# A nanobody interface on peptidoglycan-associated lipoprotein

The site on this gammaproteobacterial peptidoglycan-associated lipoprotein posed a mixed chemical problem. A binder had to cover a hydrophobic helix face, meet the backbone of a neighbouring strand, and accommodate a largely basic rim.

Target: MLTLTSCVANPSYKVTVEGHADERGTPEYNISLGERRANAVKMYLQGKGVSADQISIVSYGKEKPAVLGHDEAAYAKNRRAVLVY

Starting nanobody: QVQLQESGGGLVQAGGSLRLSCAASGRTDSILSVGWFRKAPGKEREFVAAINLVTDSTYYADSVKGRFAFSRDNAKNTVYLQMNSLKPEDTAVYYCVAANAVFDEPPYEDLYNYWGQGTQVTVSS

This is the structural model for those sequences.
């Protein structure tokens, strides 16, 4: 399975950057935070040669947690940006 | 699939230095975070260091700050952990780890999708 190199070699391939936050704060703040995380990854991918039109970003804010829980370990795992193909 | 191979472990006297290497192969383009954990006999596995490849931010466990330094060679898909002023307490199997994600706070084992086989570091007094 190919990933980032595939996108550079194959202009029709797409990748999505999902931005996420933990549950603390307002929904609007968490959407914005997820967007900032995803944007940083998009900029990084563009620096590696992936075209902007191959990269989608989406922020789920706090709505798609990786783990459930209310302690700092759970929160740390939810504050993330993830590549999805 | 990503495969991680550690090297550079060995036996060293207290006060000495070692440099660990972690070479990645396979689908390495998707790696966004790299780190190191260690497991000493009779202890739980613990976080040592991590780097967020998107921001170049580095993180170190308090027990190694100022003594260990992260670096990388992007052309070789390799990261390094320079370990200076080694103490007997640093004796452990060291695991390179990686993820297809970035995290604000990287010290948790289950953030990492890929694990190396480990390399033994032994520090004698």
């Amino acid at each position: 399975m190919l990933t980032l190199t595939s996108c550079v070699a194959n202009p029709s391939y797409k990748v999505t950057v999902e931005g996420h936050a933990d549950e603390r704060g307002t929904p609007e703040y968490n959407i914005s935070l997820g967007e900032r995380r995803a944007n940083a990854v998009k900029m990084y991918l563009q620096g590696k040669g992936v075209s902007a039109d191959q990269i989608s970003i989406v922020s789920y804010g706090k709505e798609k947690p990786a783990v459930l829980g209310h302690d700092e370990a759970a929160y740390a795992k939810n504050r993330r940006a993830v590549l999805v193909y | 699939q990503v495969q991680l191979q550690e090297s550079g472990g060995g036996l060293v006297q207290a006060g000495g230095s070692l440099r660990l290497s972690c070479a990645a192969s396979g689908r390495t383009d998707s790696i966004l975070s790299v780190g190191w954990f260690r497991k000493a006999p009779g202890k739980e596995r613990e976080f040592v260091a991590a780097i967020n490849l998107v921001t170049d931010s580095t993180y170190y466990a308090d027990s190694v700050k100022g003594r260990f330094a992260f670096s990388r060679d992007n052309a070789k898909n390799t990261v390094y952990l320079q370990m200076n002023s080694l103490k007997p307490e640093d004796t452990a199997v060291y695991y390179c780890v990686a993820a297809n994600a970035v995290f604000d706070e990287p010290p948790y084992e289950d953030l990492y999708n890929y694990w190396g086989q480990g390399t033994q570091v032994t520090v004698s007094s």

All structures and outcomes here came from computational prediction, without experimental checks. Numbering is sequential along each chain, rather than following an antibody scheme. Each candidate added mutations to the reference, meaning the best nanobody so far, and was compared with it.

Initially, CDR1 lay against target T3–T5, while binder L32 and V54 covered the helix around target V41 and Y44. CDR3 followed the target strand R80–L83 and reached the rim formed by R37, K77 and R79.

## The basic rim and the helix face

Candidate 1 combined R27E and D104R, and the predicted consequence for complex formation was a loss. Binder R27 had rested on target T3, and D104 had formed salt bridges with target R37 and R79. An arginine facing those arginines would plausibly be repelled, but the complex was too uncertain to show this.

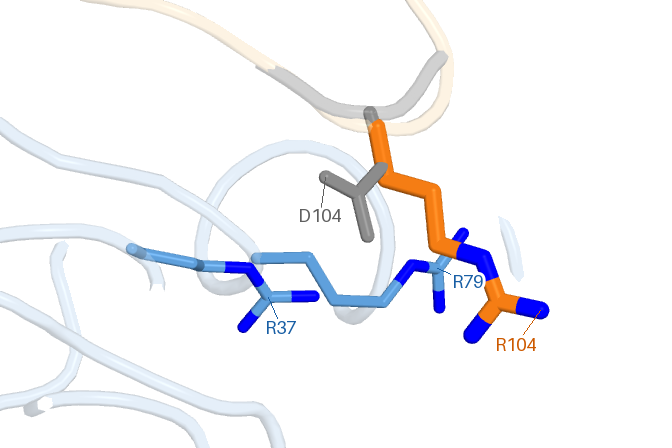
D104R beside target R37 and R79, with the old side chain gray, the new one orange and target residues blue. The close-ups each come from a single predicted structure, whose polar contacts are dashed; the discussion ignores those that don't recur across predictions.

When V54F and N100Q were introduced in candidate 2, binding was predicted to weaken sharply. No reliable placement emerged. The CDR2 valine had fitted against target A40, V41 and Y44, where a ring may have been too bulky. Binder N100 had bonded to target L83 through backbone atoms, which glutamine also has.

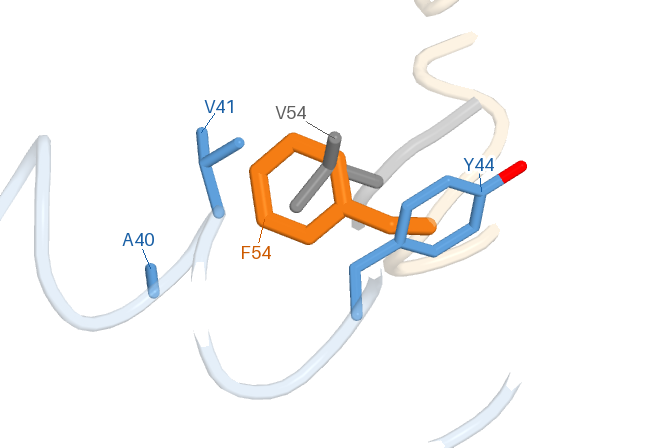
V54F with target A40, V41 and Y44.

The predicted affinity of candidate 3, carrying L53F and A101Y, trailed that of the reference. Binder L53 had only grazed target Y44, while A101 had sat against target V82. Both mutations added bulk, and without a dependable structure neither could be singled out.

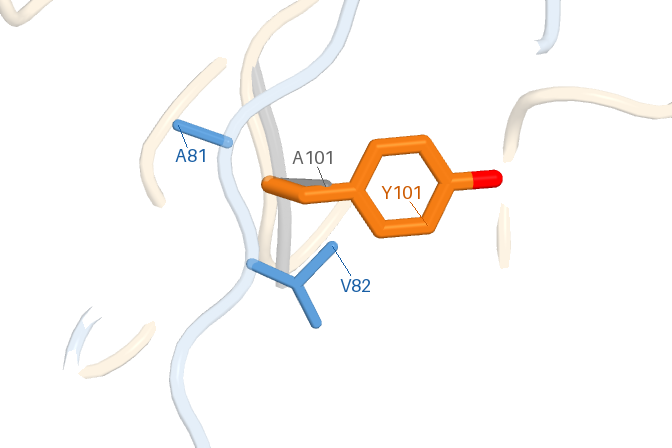
A101Y with target A81 and V82.

## CDR1 and the charged end of CDR3

Candidate 4, with R27Y and D29N, brought a modelled loss in binding. The tyrosine left target T3 and just brushed S6. The asparagine touched target L4 and S6 but lacked the aspartate's hydrogen bonds to the side chain and backbone of T5, which may have helped hold CDR1 in place.

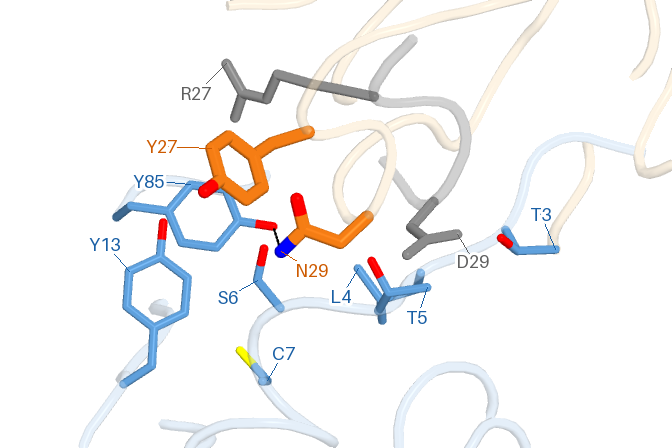
D29N and R27Y with target T3, L4, T5 and S6.

With L32M, F103L and D104S, candidate 5 was expected to bind far more weakly, and its position on the target was unresolved. Binder L32 had covered target V41, Y44 and L83, and F103 had lain against target R80. Losing that ring and the charge of D104 could have loosened CDR3, though the flexible methionine may also have contributed.

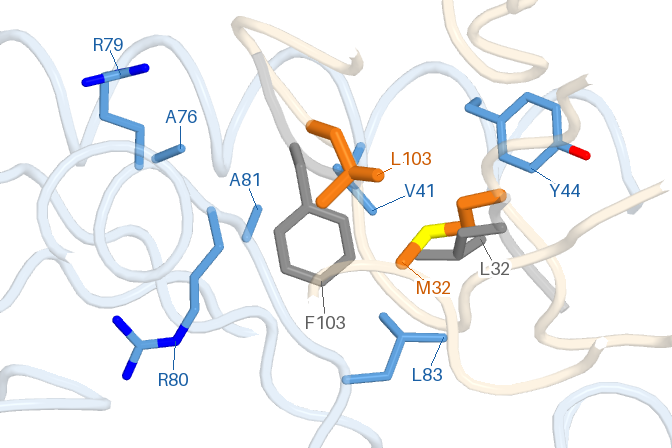
L32M and F103L with target V41, Y44, R80 and L83.

R27E and L111I gave candidate 6 a computed affinity about equal to the reference's. Glutamate still rested on target T3, while isoleucine largely withdrew from target K77. Binder F103 picked up K77, and D29 reached target K48. Since position 27 tolerated charge reversal here, D104R became the likelier culprit in candidate 1.

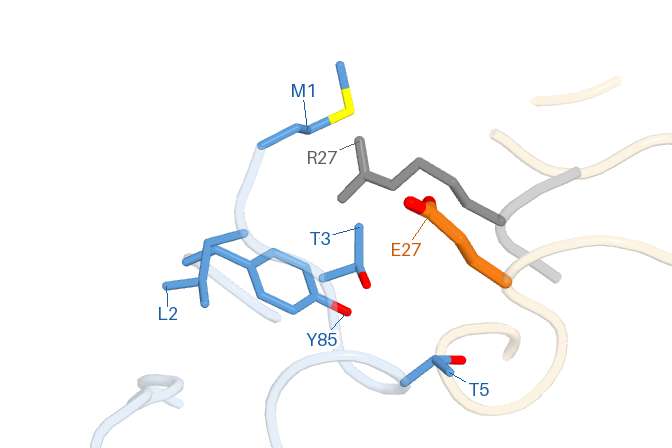
R27E with target M1, T3 and T5.

For candidate 7, D29S and E105D meant a predicted loss, with no trustworthy binding geometry. Serine may have been too short to preserve the hydrogen bonds of binder D29 to target T5. Binder E105, shortened at the same time, had paired with target R79 while lying near the like charge of target E72.

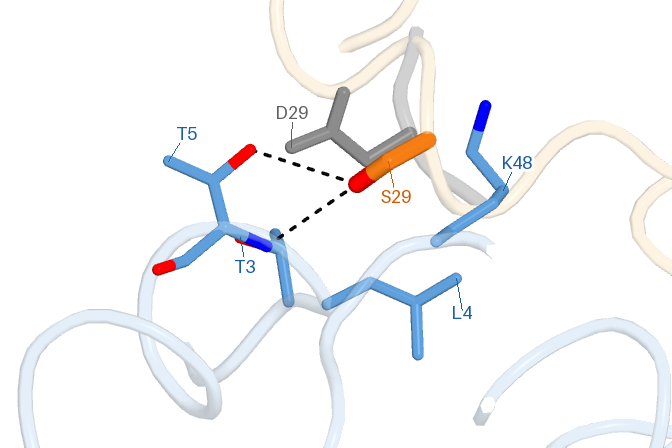
D29S with target T3, L4, T5 and K48.

Once N100D and E105D were introduced in candidate 8, predicted binding stayed about the same. Binder D100 kept the backbone hydrogen bond to target L83. D105 retained the contact with target A76 and the salt bridge to R79, and was no longer close to E72. The shorter acid thus seemed adequate, casting suspicion on D29S in candidate 7.

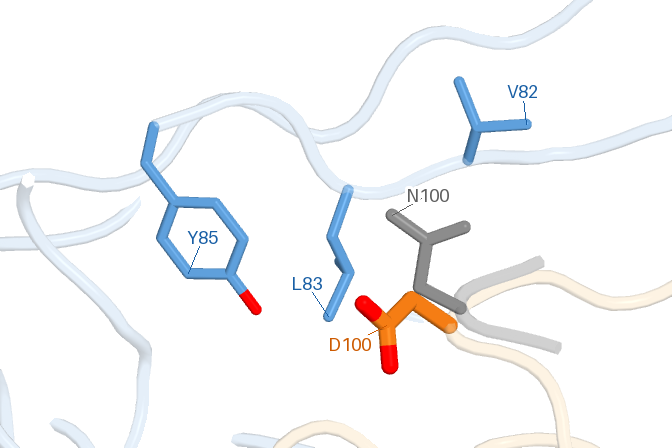
N100D with target V82, L83 and Y85.

## CDR2 and the strand-facing part of CDR3

The affinity modelled for candidate 9, with R27L, V54F and F103Q, fell far below the reference's. No convincing complex formed. It again placed a ring where binder V54 had met the target helix, and removed the ring beside target R80. Either could have been costly.

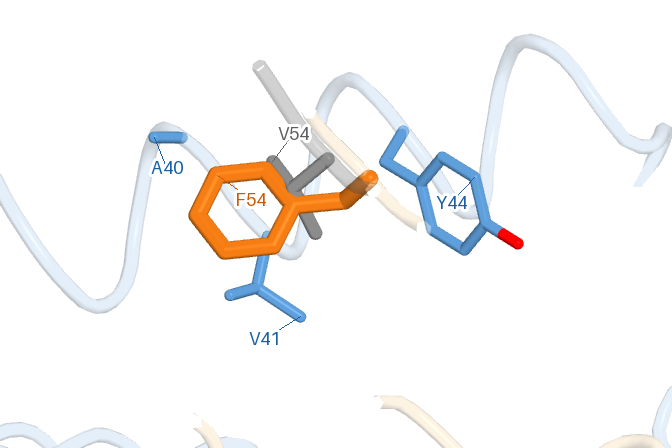
V54F with target A40, V41 and Y44.

Candidate 10 carried L53W, E105D and N113D, and the computed result was a large loss, with the nanobody's placement uncertain. E105D had been tolerated earlier, and binder N113 had made no lasting target contact. Tryptophan may have crowded target Y44, although an indirect effect of D113 on CDR3 remained possible.

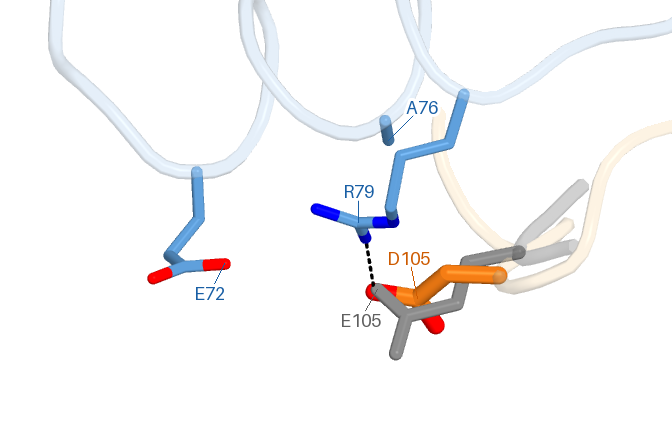
E105D with target E72, A76 and R79.

When candidate 11 introduced R27Y, V54I and V102W, binding was predicted to weaken. Binder V102 had nestled against target A81 and shared a backbone hydrogen bond with it. Extra bulk there or at position 54 might have held the surfaces apart, but the model was too uncertain to tell.

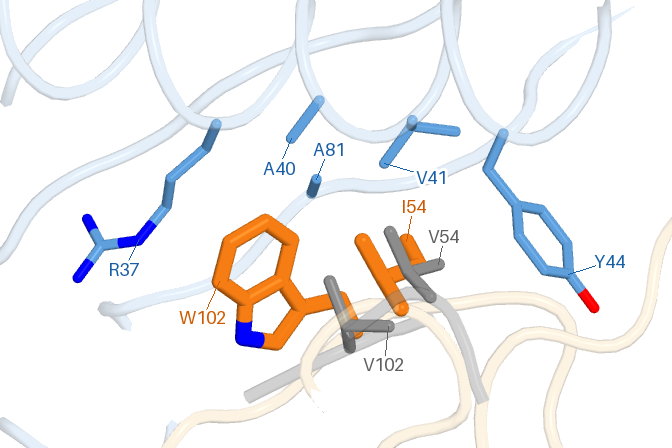
V102W and V54I with target A40, V41, Y44 and A81.

With R27G and V54L, the expected affinity of candidate 12 trailed the reference's by a wide margin, and no clear arrangement emerged. Glycine removed the side chain that had touched target T3. Leucine, like the other replacements at 54, was larger than valine, suggesting limited room against the helix, although none was tested alone.

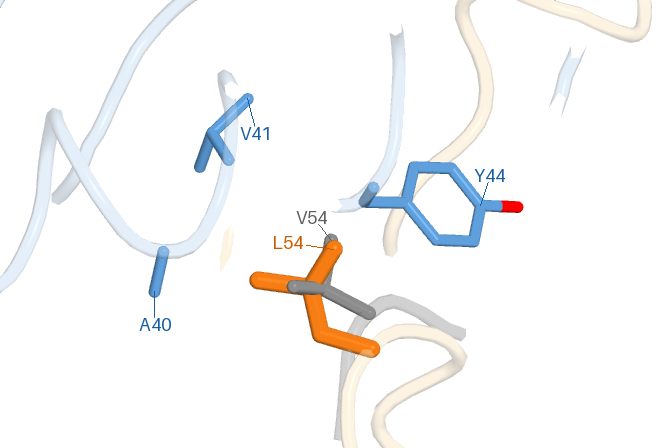
V54L with target A40, V41 and Y44.

Candidate 13 paired L53F with F103Y, for a predicted gain in binding. Binder F53 now packed against target Y44, which leucine had scarcely reached. Y103 kept the contact with target R80 and added K77, consistent with aromatic rings lying well along long basic side chains. Both mutations were carried into the new reference, and in hindsight A101Y looked the likelier problem in candidate 3.

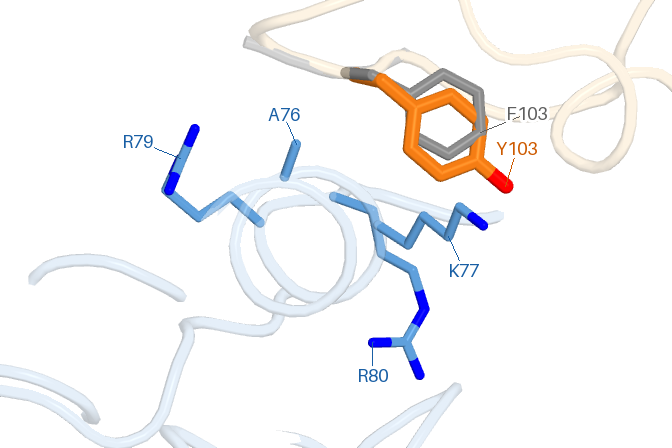
F103Y with target A76, K77, R79 and R80.

## Contacts across the CDR loops

With Y103L and D104S introduced, candidate 14 was predicted to bind much more weakly. Leucine left target K77 and R80 and only skimmed R79. Serine offered R79 a hydrogen bond in place of the salt bridges to R37 and R79. Binder V102 also lost its packing on target A81, suggesting that the ring and acid together had seated this stretch of CDR3.

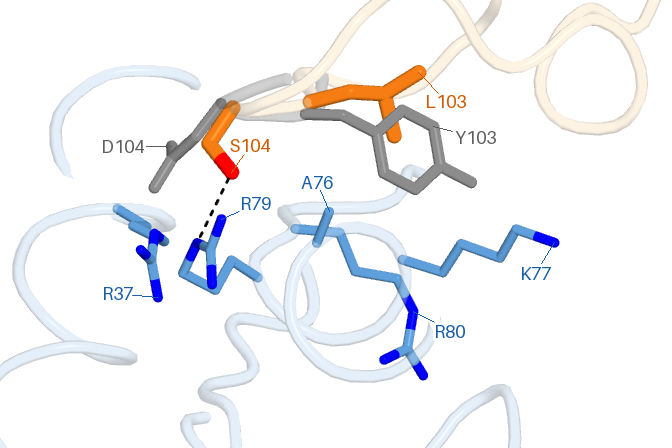
D104S and Y103L with target R37, K77, R79 and R80.

The computed affinity conferred by L32F, F53Y and V102D in candidate 15 far exceeded the reference's, and all were kept. Binder F32 covered target V41, Y44 and L83 as leucine had, and Y53 stayed on Y44. D102 retained the backbone bond to target A81 but now packed on V41.

Elsewhere, binder D29 gained hydrogen bonds to target L4 and T5, while the binder-to-target contacts R27–Y85, N100–L83 and A101–V82 disappeared. A larger ring may have filled the hydrophobic patch better, but the contacts neither explained the size of the gain nor assigned it to one mutation.

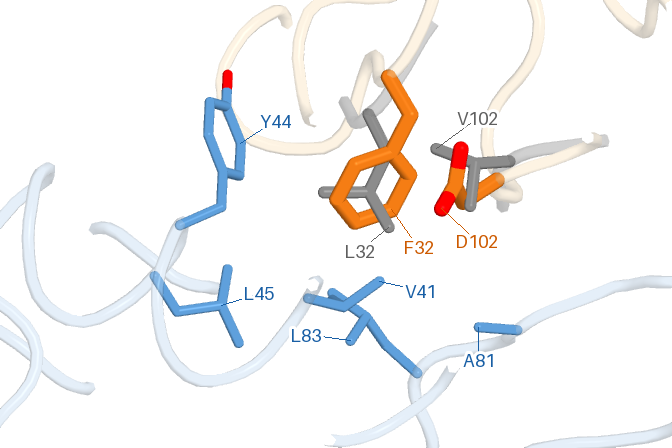
L32F and V102D with target V41, Y44, A81 and L83.

Candidate 16 added D29R and E105D, yielding a modelled gain, and became the reference. Arginine gave up the backbone bonds to target L4 and T5 but still hydrogen-bonded to T5, packed on L4 and extended to V8. Binder F32 also reached target L45. D105 behaved like glutamate, pairing with target R79 while near E72, so the arginine's reach was the likelier source of the gain.

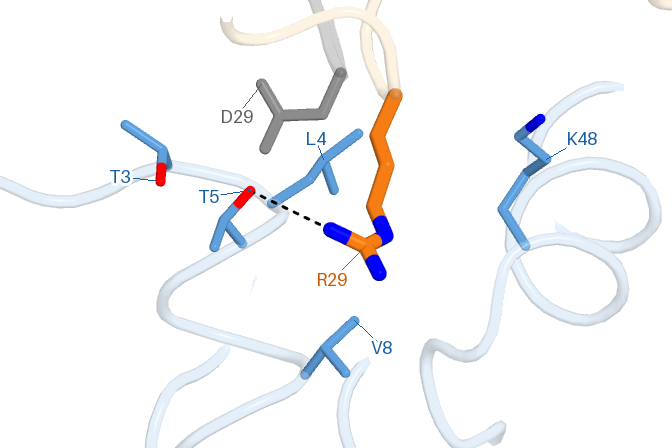
D29R with target L4, T5, V8 and K48.

When S30W and Y103W were introduced in candidate 17, predicted binding weakened greatly. Binder S30 had hardly touched the target, whereas W30 spread over L4, Y44, L45, K48 and L83. However, the nanobody shifted: R29 lost its contacts with target L4 and T5, and F32 lost L45. W103 left target K77 and R80 and merely brushed A76 and R79. A new salt bridge from binder D110 to target K77 did not compensate. The tryptophans seemed to displace better-fitting contacts.

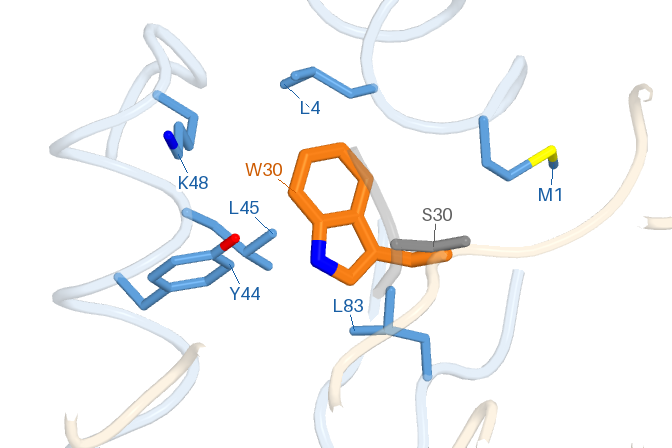
S30W with target L4, Y44, L45, K48 and L83.

## The interface as a whole

Candidate 16 was the best overall, carrying D29R, L32F, L53Y, V102D, F103Y and E105D. Its interface was modelled with confidence, and its predicted binding was far better than the starting nanobody's.

Final nanobody: QVQLQESGGGLVQAGGSLRLSCAASGRTRSIFSVGWFRKAPGKEREFVAAINYVTDSTYYADSVKGRFAFSRDNAKNTVYLQMNSLKPEDTAVYYCVAANADYDDPPYEDLYNYWGQGTQVTVSS

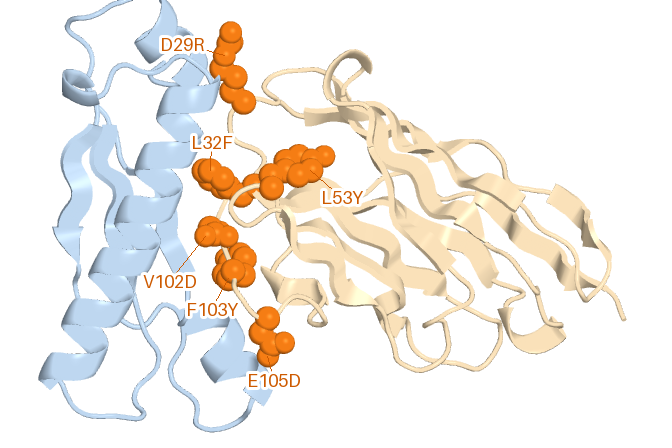
The final complex, with the target pale blue, the binder pale orange and side chains differing from the start as orange spheres.

On the target's hydrophobic face around V41 and Y44, the predictions favored phenylalanine at binder position 32, tyrosine at 53 and a compact valine at 54. At the target strand, they favored keeping the backbone bond from position 102 to A81, with aspartate as the side chain in the best design.

Along the basic rim, they favored tyrosine at 103 against target K77 and R80, aspartate at 104 between R37 and R79, and either acid at 105. In CDR1, they favored a residue at 29 that hydrogen-bonds to target T5, with arginine also reaching V8.

The predictions disfavored candidates that removed the acid at 104, replaced the ring at 103 with a non-aromatic side chain, enlarged 54, or put tyrosine at 101 or tryptophan at 30, 53, 102 or 103. Because mutations always came in combination, these position-level preferences remained inferences.